Interviewer: The target is a decarboxylase from Enterobacteriaceae, possibly one domain of it: MPFVRIMTGDRYSEIQQKQISDILHQALTETFAVPAQDRFHFFECFAAGDRYIDRHYLSTGRTEGAILFNIVAGKPRSTEQKSALYRQLAAQLNEKMGIDGGDVMVVIQFTAAEDWSFSGGKRYQP

The starting binder is a nanobody: QVQLVESGGGLVQAGGSLRLSCVVSGSTIKGALLGWYRQAPGKQRELVAAILDDGYIHYVDSVKGRFTISKDNAKKTVYLQMNSLKPEDTADYFCNLQFFGREFIDVWGQGTQVTVSS

This is the structural model for those sequences.
């Protein structure tokens, strides 16, 4: 169910974007019980003049590599599930891609099933 | 302080093979985007192949099935195995490293010439 806007600068290549999406999806499947076939990730790439991001607000230091994951999920998850997601996502981005944890920002919004229509004008009924 | 040194270029007959190597010093290559680019005289530099990790590999269409990119993290080396070489593969070949660690890194090697005679 979740769709994710992955907001980055314009320096990530397509195969880096693919690996970011794969890392995110694995974290969602393992911490949020998202089905393996339920991936909707959208990259929004900003030129330097199109985003303004505080370097140090609640971060050890943001760089050109800063990423905001805006996750619109379905039913609510617990604080423990959300904390696990944040930890796994930051850890795997660092381990596999060298992305510093200070560059990883996540915001989650939860929705009801009735807020979704996946196709055909039909209201989602789980 | 990050340096890339290519080797393995040379003159080869059409249909032949070459293996290019790029040794990286001053940085890990784990988590880095490593690429091979080429530039023929009078043309723009173009991507040939890129690798992040196993399963995250890209080839330009003209080399698919003939070229293989690989890397060895312990040796800090990226390779380009070039098989079934054609005269149109003649170019200077450059290694590139891009890394989004604590600082963005985008470094190029000096290049190695590949000449494929008909």

Numbering runs sequentially along each chain, not by an antibody scheme. Where is the site?

Designer: The nanobody's CDR1 and CDR2 meet a target helix carrying I15, Q16, K18, Q19 and D22, while CDR3 reaches target loops around R11, G65 and G98. Every structure and binding verdict here is computed, not measured. Each mutant is compared with the parent, the best design so far. Edited residues are the binder's, and their contact partners are the target's.

Interviewer: If I introduce L33E+I51Y+F100Y+R102S, what happens to binding?

Designer: Predicted binding drops sharply, with no reliable pose. In the parent, L33 rests against I15 and Q16, and F100 against R11, Y12 and G65. A charge beside hydrophobic I15 may be costly, but four edits share the blame.

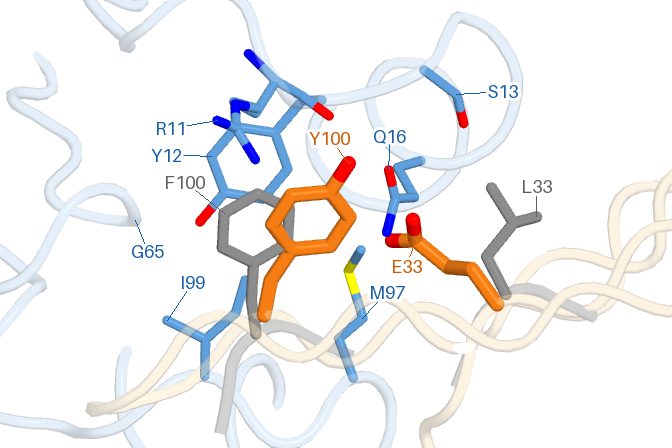
F100Y+L33E on the parent's pose near R11, Y12 and Q16, with old side chains gray, new ones orange and target residues blue. Throughout, dashed lines are the polar contacts of just the one model drawn; a bond that most other predictions lack is treated as absent in the text.

Interviewer: Before I order L52S+Y56P, does it hurt binding?

Designer: Yes, badly in the prediction, which finds no convincing pose. L52 covers I15, Q16 and Q19; Y56 lies along K18, Q19 and D22, hydrogen-bonding to D22. Serine and proline probably cannot replace that much surface.

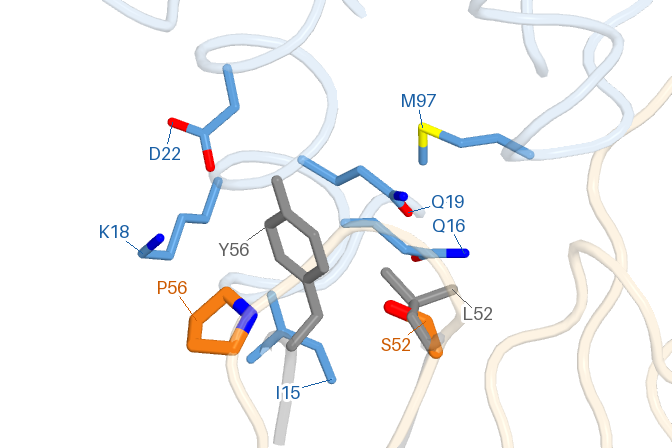
Y56P+L52S on the parent's pose beside I15, Q19 and D22.

Interviewer: Is L52Q+F99D+R102S+F104E an upgrade or a downgrade?

Designer: A large predicted downgrade, without a trustworthy pose. Three hydrophobic side chains turn polar or charged, plausibly undoing the packing of L52 on the helix, F99 on G98 and F104 on R11.

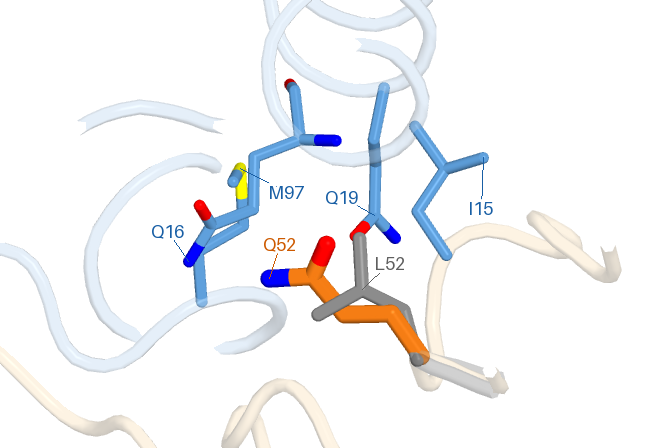
L52Q on the parent's pose near I15, Q16 and Q19.

Interviewer: What happens with L52I+D53N+G101R+R102K?

Designer: Predicted binding increases, and this becomes the parent. R102 only grazed T63 and D100, whereas K102 forms a salt bridge with D100. I52 keeps I15 and Q16 but gives up Q19, N53 and R101 make only light contact, and binder F100 gains E64. The charge pair may explain the gain, though it isn't isolated.

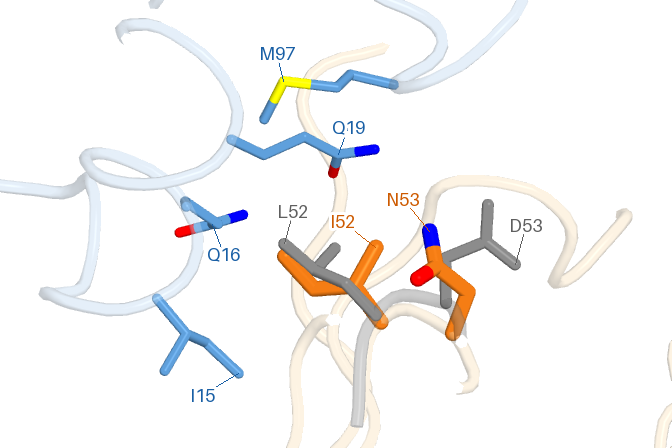
L52I+D53N beside I15, Q16 and Q19.

Interviewer: Does I52D+N53D+G55E+F99R hurt?

Designer: Yes, predicted binding suffers heavily and the pose becomes uncertain. Three acids crowd into CDR2, one replacing the isoleucine against I15 and Q16. Burying charge there is a plausible culprit; F99R can't be judged separately.

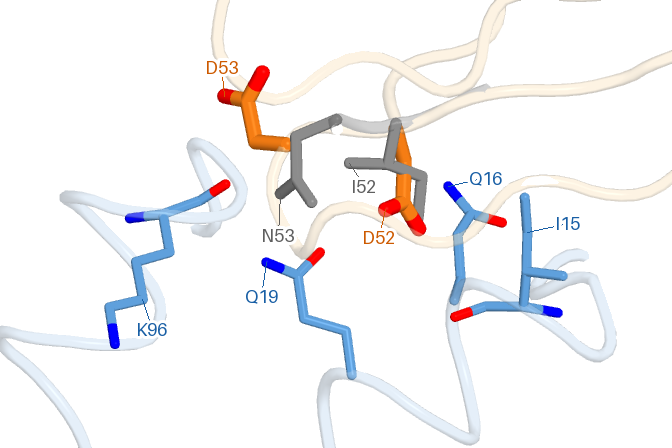
I52D+N53D on the parent's pose near I15, Q16 and Q19.

Interviewer: Is I52T+F104Y a step up or down?

Designer: A long step down, as modelled. T52 trades I15 and Q16 for Q19, while binder Y56 loses Q19 and D22, hydrogen bond included. Binder D54 picks up K96, and Y104 still meets R11. The grip on the helix seems to slip, though either edit could contribute.

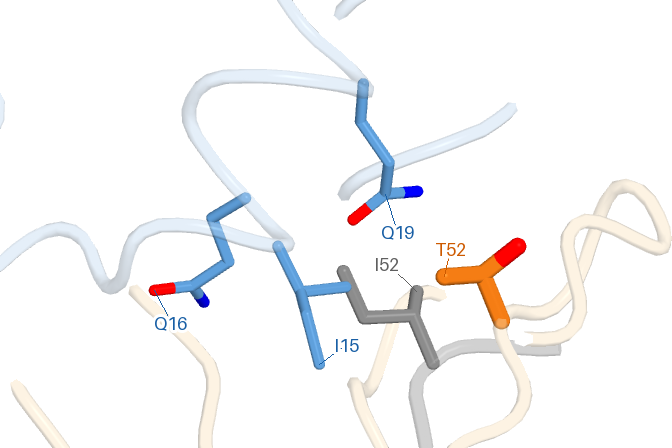
I52T beside I15, Q16 and Q19.

Interviewer: Suppose I introduce L33F+F99A?

Designer: Predicted binding decreases. F33 keeps I15 and Q16 and adds S13, but A99 no longer reaches G98. The shortening may cost more than the new ring provides.

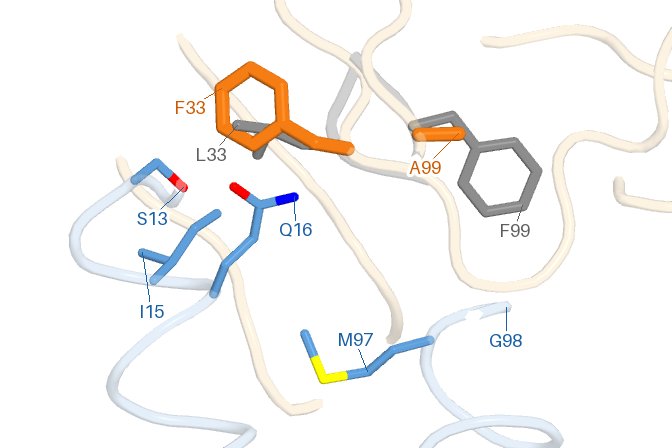
L33F+F99A with S13, I15, Q16 and G98.

Interviewer: Would F99V+K102N+E103L+F104A harm binding?

Designer: Yes, it is predicted to weaken. Neutral N102 loses the D100 salt bridge, A104 merely brushes R11 and E64, and neither V99 nor L103 holds a contact. Binder F100 also loses E64 and G65, suggesting that CDR3 loosens broadly.

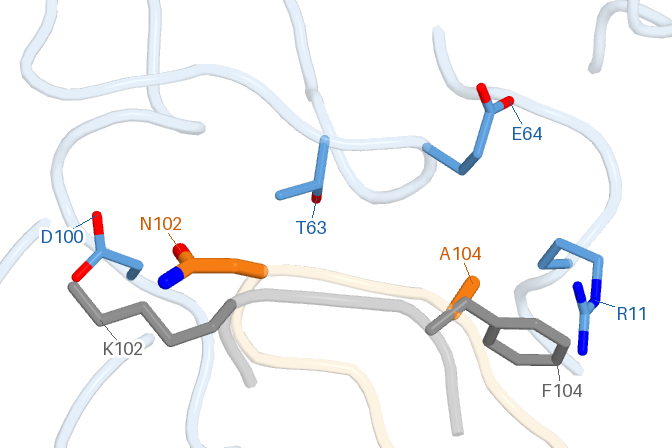
K102N+F104A near R11, E64 and D100.

Interviewer: Upgrade or downgrade for A50P+Y56R+E103M+F104S?

Designer: A steep predicted downgrade, with no dependable pose. The rings against D22 and R11 both disappear, and proline may distort the strand at position 50. Arginine could in principle pair with D22, but nothing here supports that.

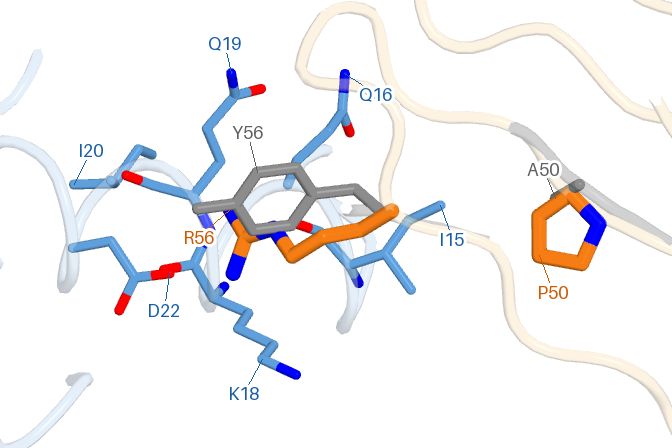
Y56R+A50P on the parent's pose near I15, K18 and D22.

Interviewer: What does R101G alone do?

Designer: Predicted binding increases, so this reversion carries forward. R101 only skimmed G98; glycine lightly touches T63, G98, D100 and D103, although binder F100 loses E64. Having no side chain probably lets the loop settle closer. The earlier gain apparently came despite the arginine.

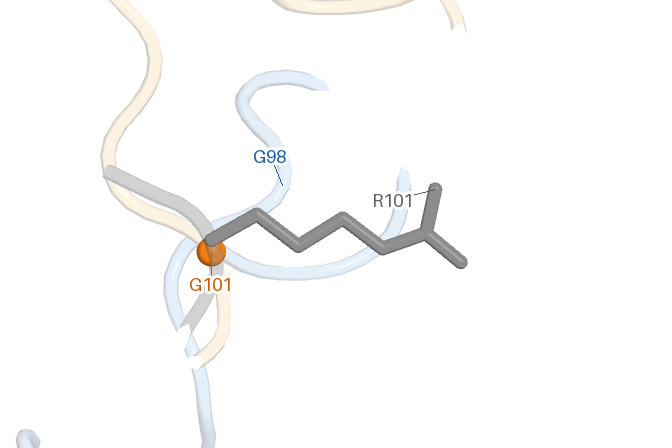
R101G beside G98.

Interviewer: Before I order G31I, does it hurt?

Designer: No, it is predicted to be essentially neutral, and the parent stays. Isoleucine packs against K96 and M97, which glycine hardly reached, but binder K30 loses its salt bridge with E95. The two effects may cancel.

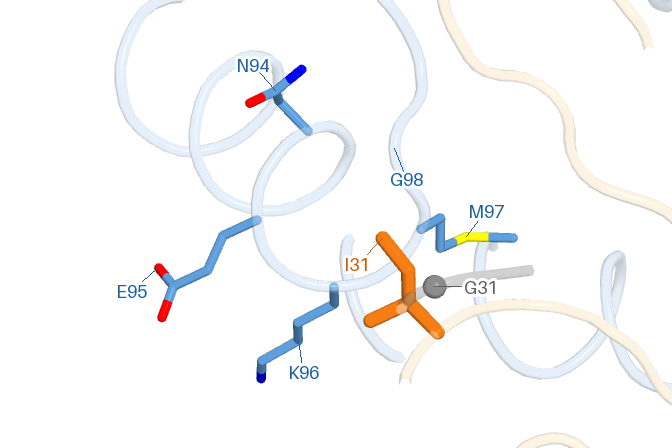
G31I near E95, K96 and M97.

Interviewer: Is F99S+G101R an upgrade or a downgrade?

Designer: A predicted downgrade. S99 loses G98, and although R101 packs there, glycine's light contacts with T63, D100 and D103 vanish. That fits the preference for glycine, with the serine possibly adding to the loss.

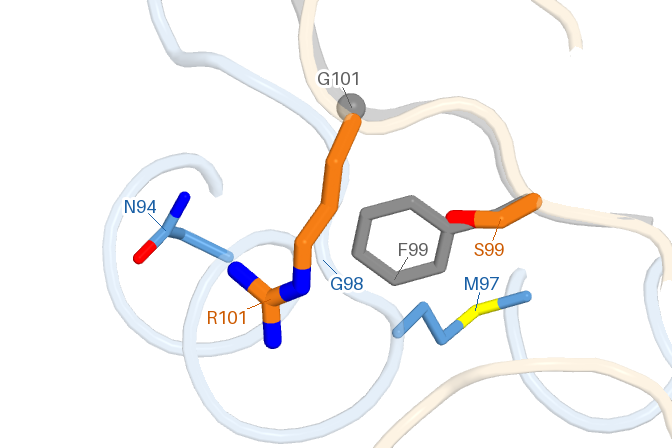
G101R+F99S near M97 and G98.

Interviewer: If I introduce D54P+F99R, what happens?

Designer: Predicted binding increases, giving a new parent. The contacts don't explain it: position 54 has no stable partner before or after, and R99 touches G98 less than phenylalanine did. Proline might stiffen CDR2, or the added net positive charge might suit nearby target acids; neither edit is isolated.

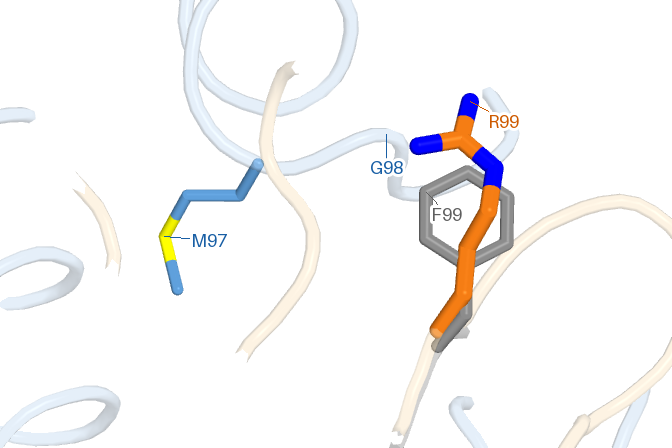
F99R beside M97 and G98.

Interviewer: Does L33Y+Y56N+H58F+G101E damage binding?

Designer: Yes, severely in the prediction, and no clear pose emerges. Asparagine removes the ring along K18, Q19 and D22, while glutamate puts an acid near target D100 and D103. Either could matter, as could the extra bulk near I15 at 33 and 58.

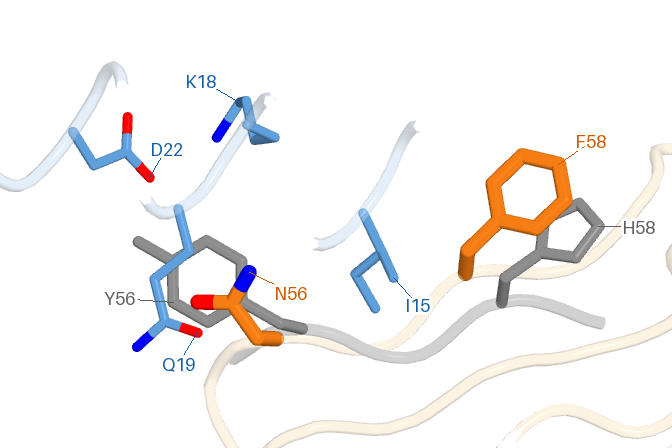
Y56N+H58F with I15, K18, Q19 and D22.

Interviewer: Which way does F100I+F104Y go?

Designer: It's a large predicted downgrade. I100 keeps R11 and Y12 but loses G65, and Y104 stays against R11. That small difference hardly explains the drop. Both mutants carrying F104Y fare much worse, so its hydroxyl is suspect too.

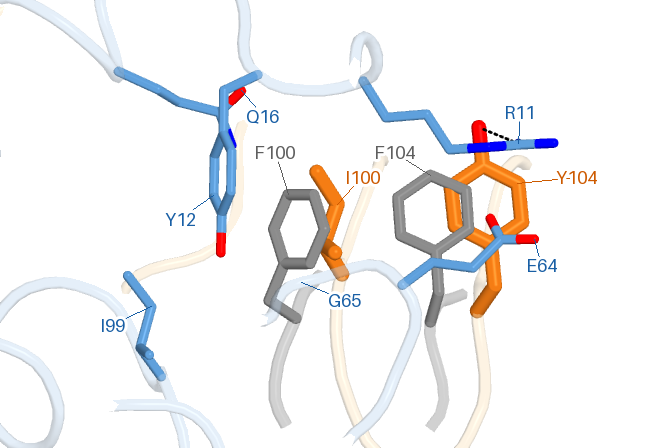
F100I+F104Y near R11, Y12 and G65.

Interviewer: What happens with I52V+Y56F+F100Y+K102R?

Designer: Predicted binding falls sharply, leaving no credible pose. Each edit looks conservative, but valine offers I15 less surface, F56 lacks the hydroxyl for D22, Y100 adds one near G65, and R102 replaces the lysine paired with D100. Small mismatches may accumulate.

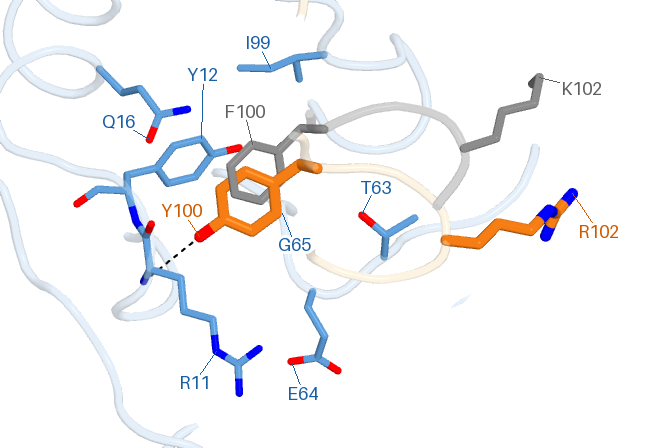
F100Y+K102R on the parent's pose near R11, Y12, T63 and G65.

Interviewer: Would A50L+I51V+G101I+D106E hurt?

Designer: Yes, predicted binding suffers. E106 keeps the charge but loses the salt bridge with R11, suggesting that length matters. I101 only grazes G98, positions 50 and 51 stay marginal against I15, and binder F100 regains E64 without rescuing the mutant.

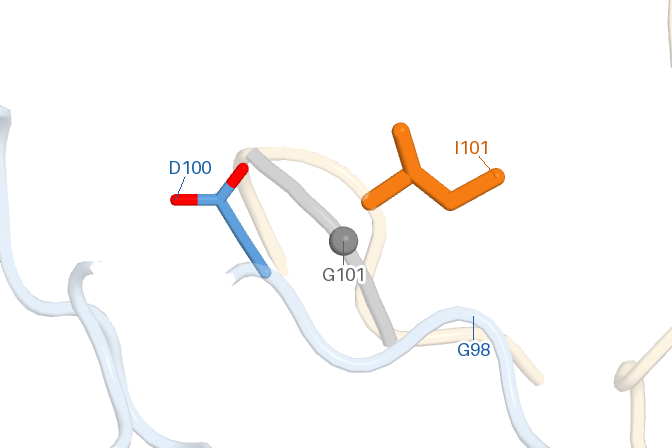
G101I beside G98 and D100.

Interviewer: Which design is best overall?

Designer: The one carrying L52I+D53N+D54P+F99R+R102K, predicted to bind far better than the start, with a confidently modelled interface: QVQLVESGGGLVQAGGSLRLSCVVSGSTIKGALLGWYRQAPGKQRELVAAIINPGYIHYVDSVKGRFTISKDNAKKTVYLQMNSLKPEDTADYFCNLQRFGKEFIDVWGQGTQVTVSS

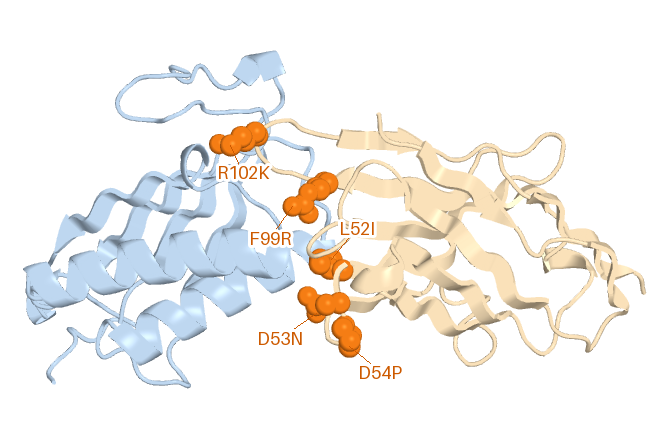
The final complex, target pale blue and binder pale orange, with side chains that differ from the start as orange spheres.

Interviewer: So what does this target want from a binder?

Designer: The predictions favor aliphatic L33 and I52 against target I15 and Q16, and Y56 along K18 and Q19, hydrogen-bonded to D22. In CDR3 they favor F100 against R11, Y12 and G65, F104 against R11, and glycine at 101, the one preference established by a single edit. Three salt bridges complete the interface: binder K30 to target E95, K102 to D100, and D106 to R11. They also favor P54 and R99 together, for unclear reasons.

They disfavor polar or smaller residues at 52, replacing the aromatics at 56, 100 and 104 even with close relatives, short side chains at 99, and bulk at 101. Most of those warnings come from combined edits, so the individual culprits remain uncertain.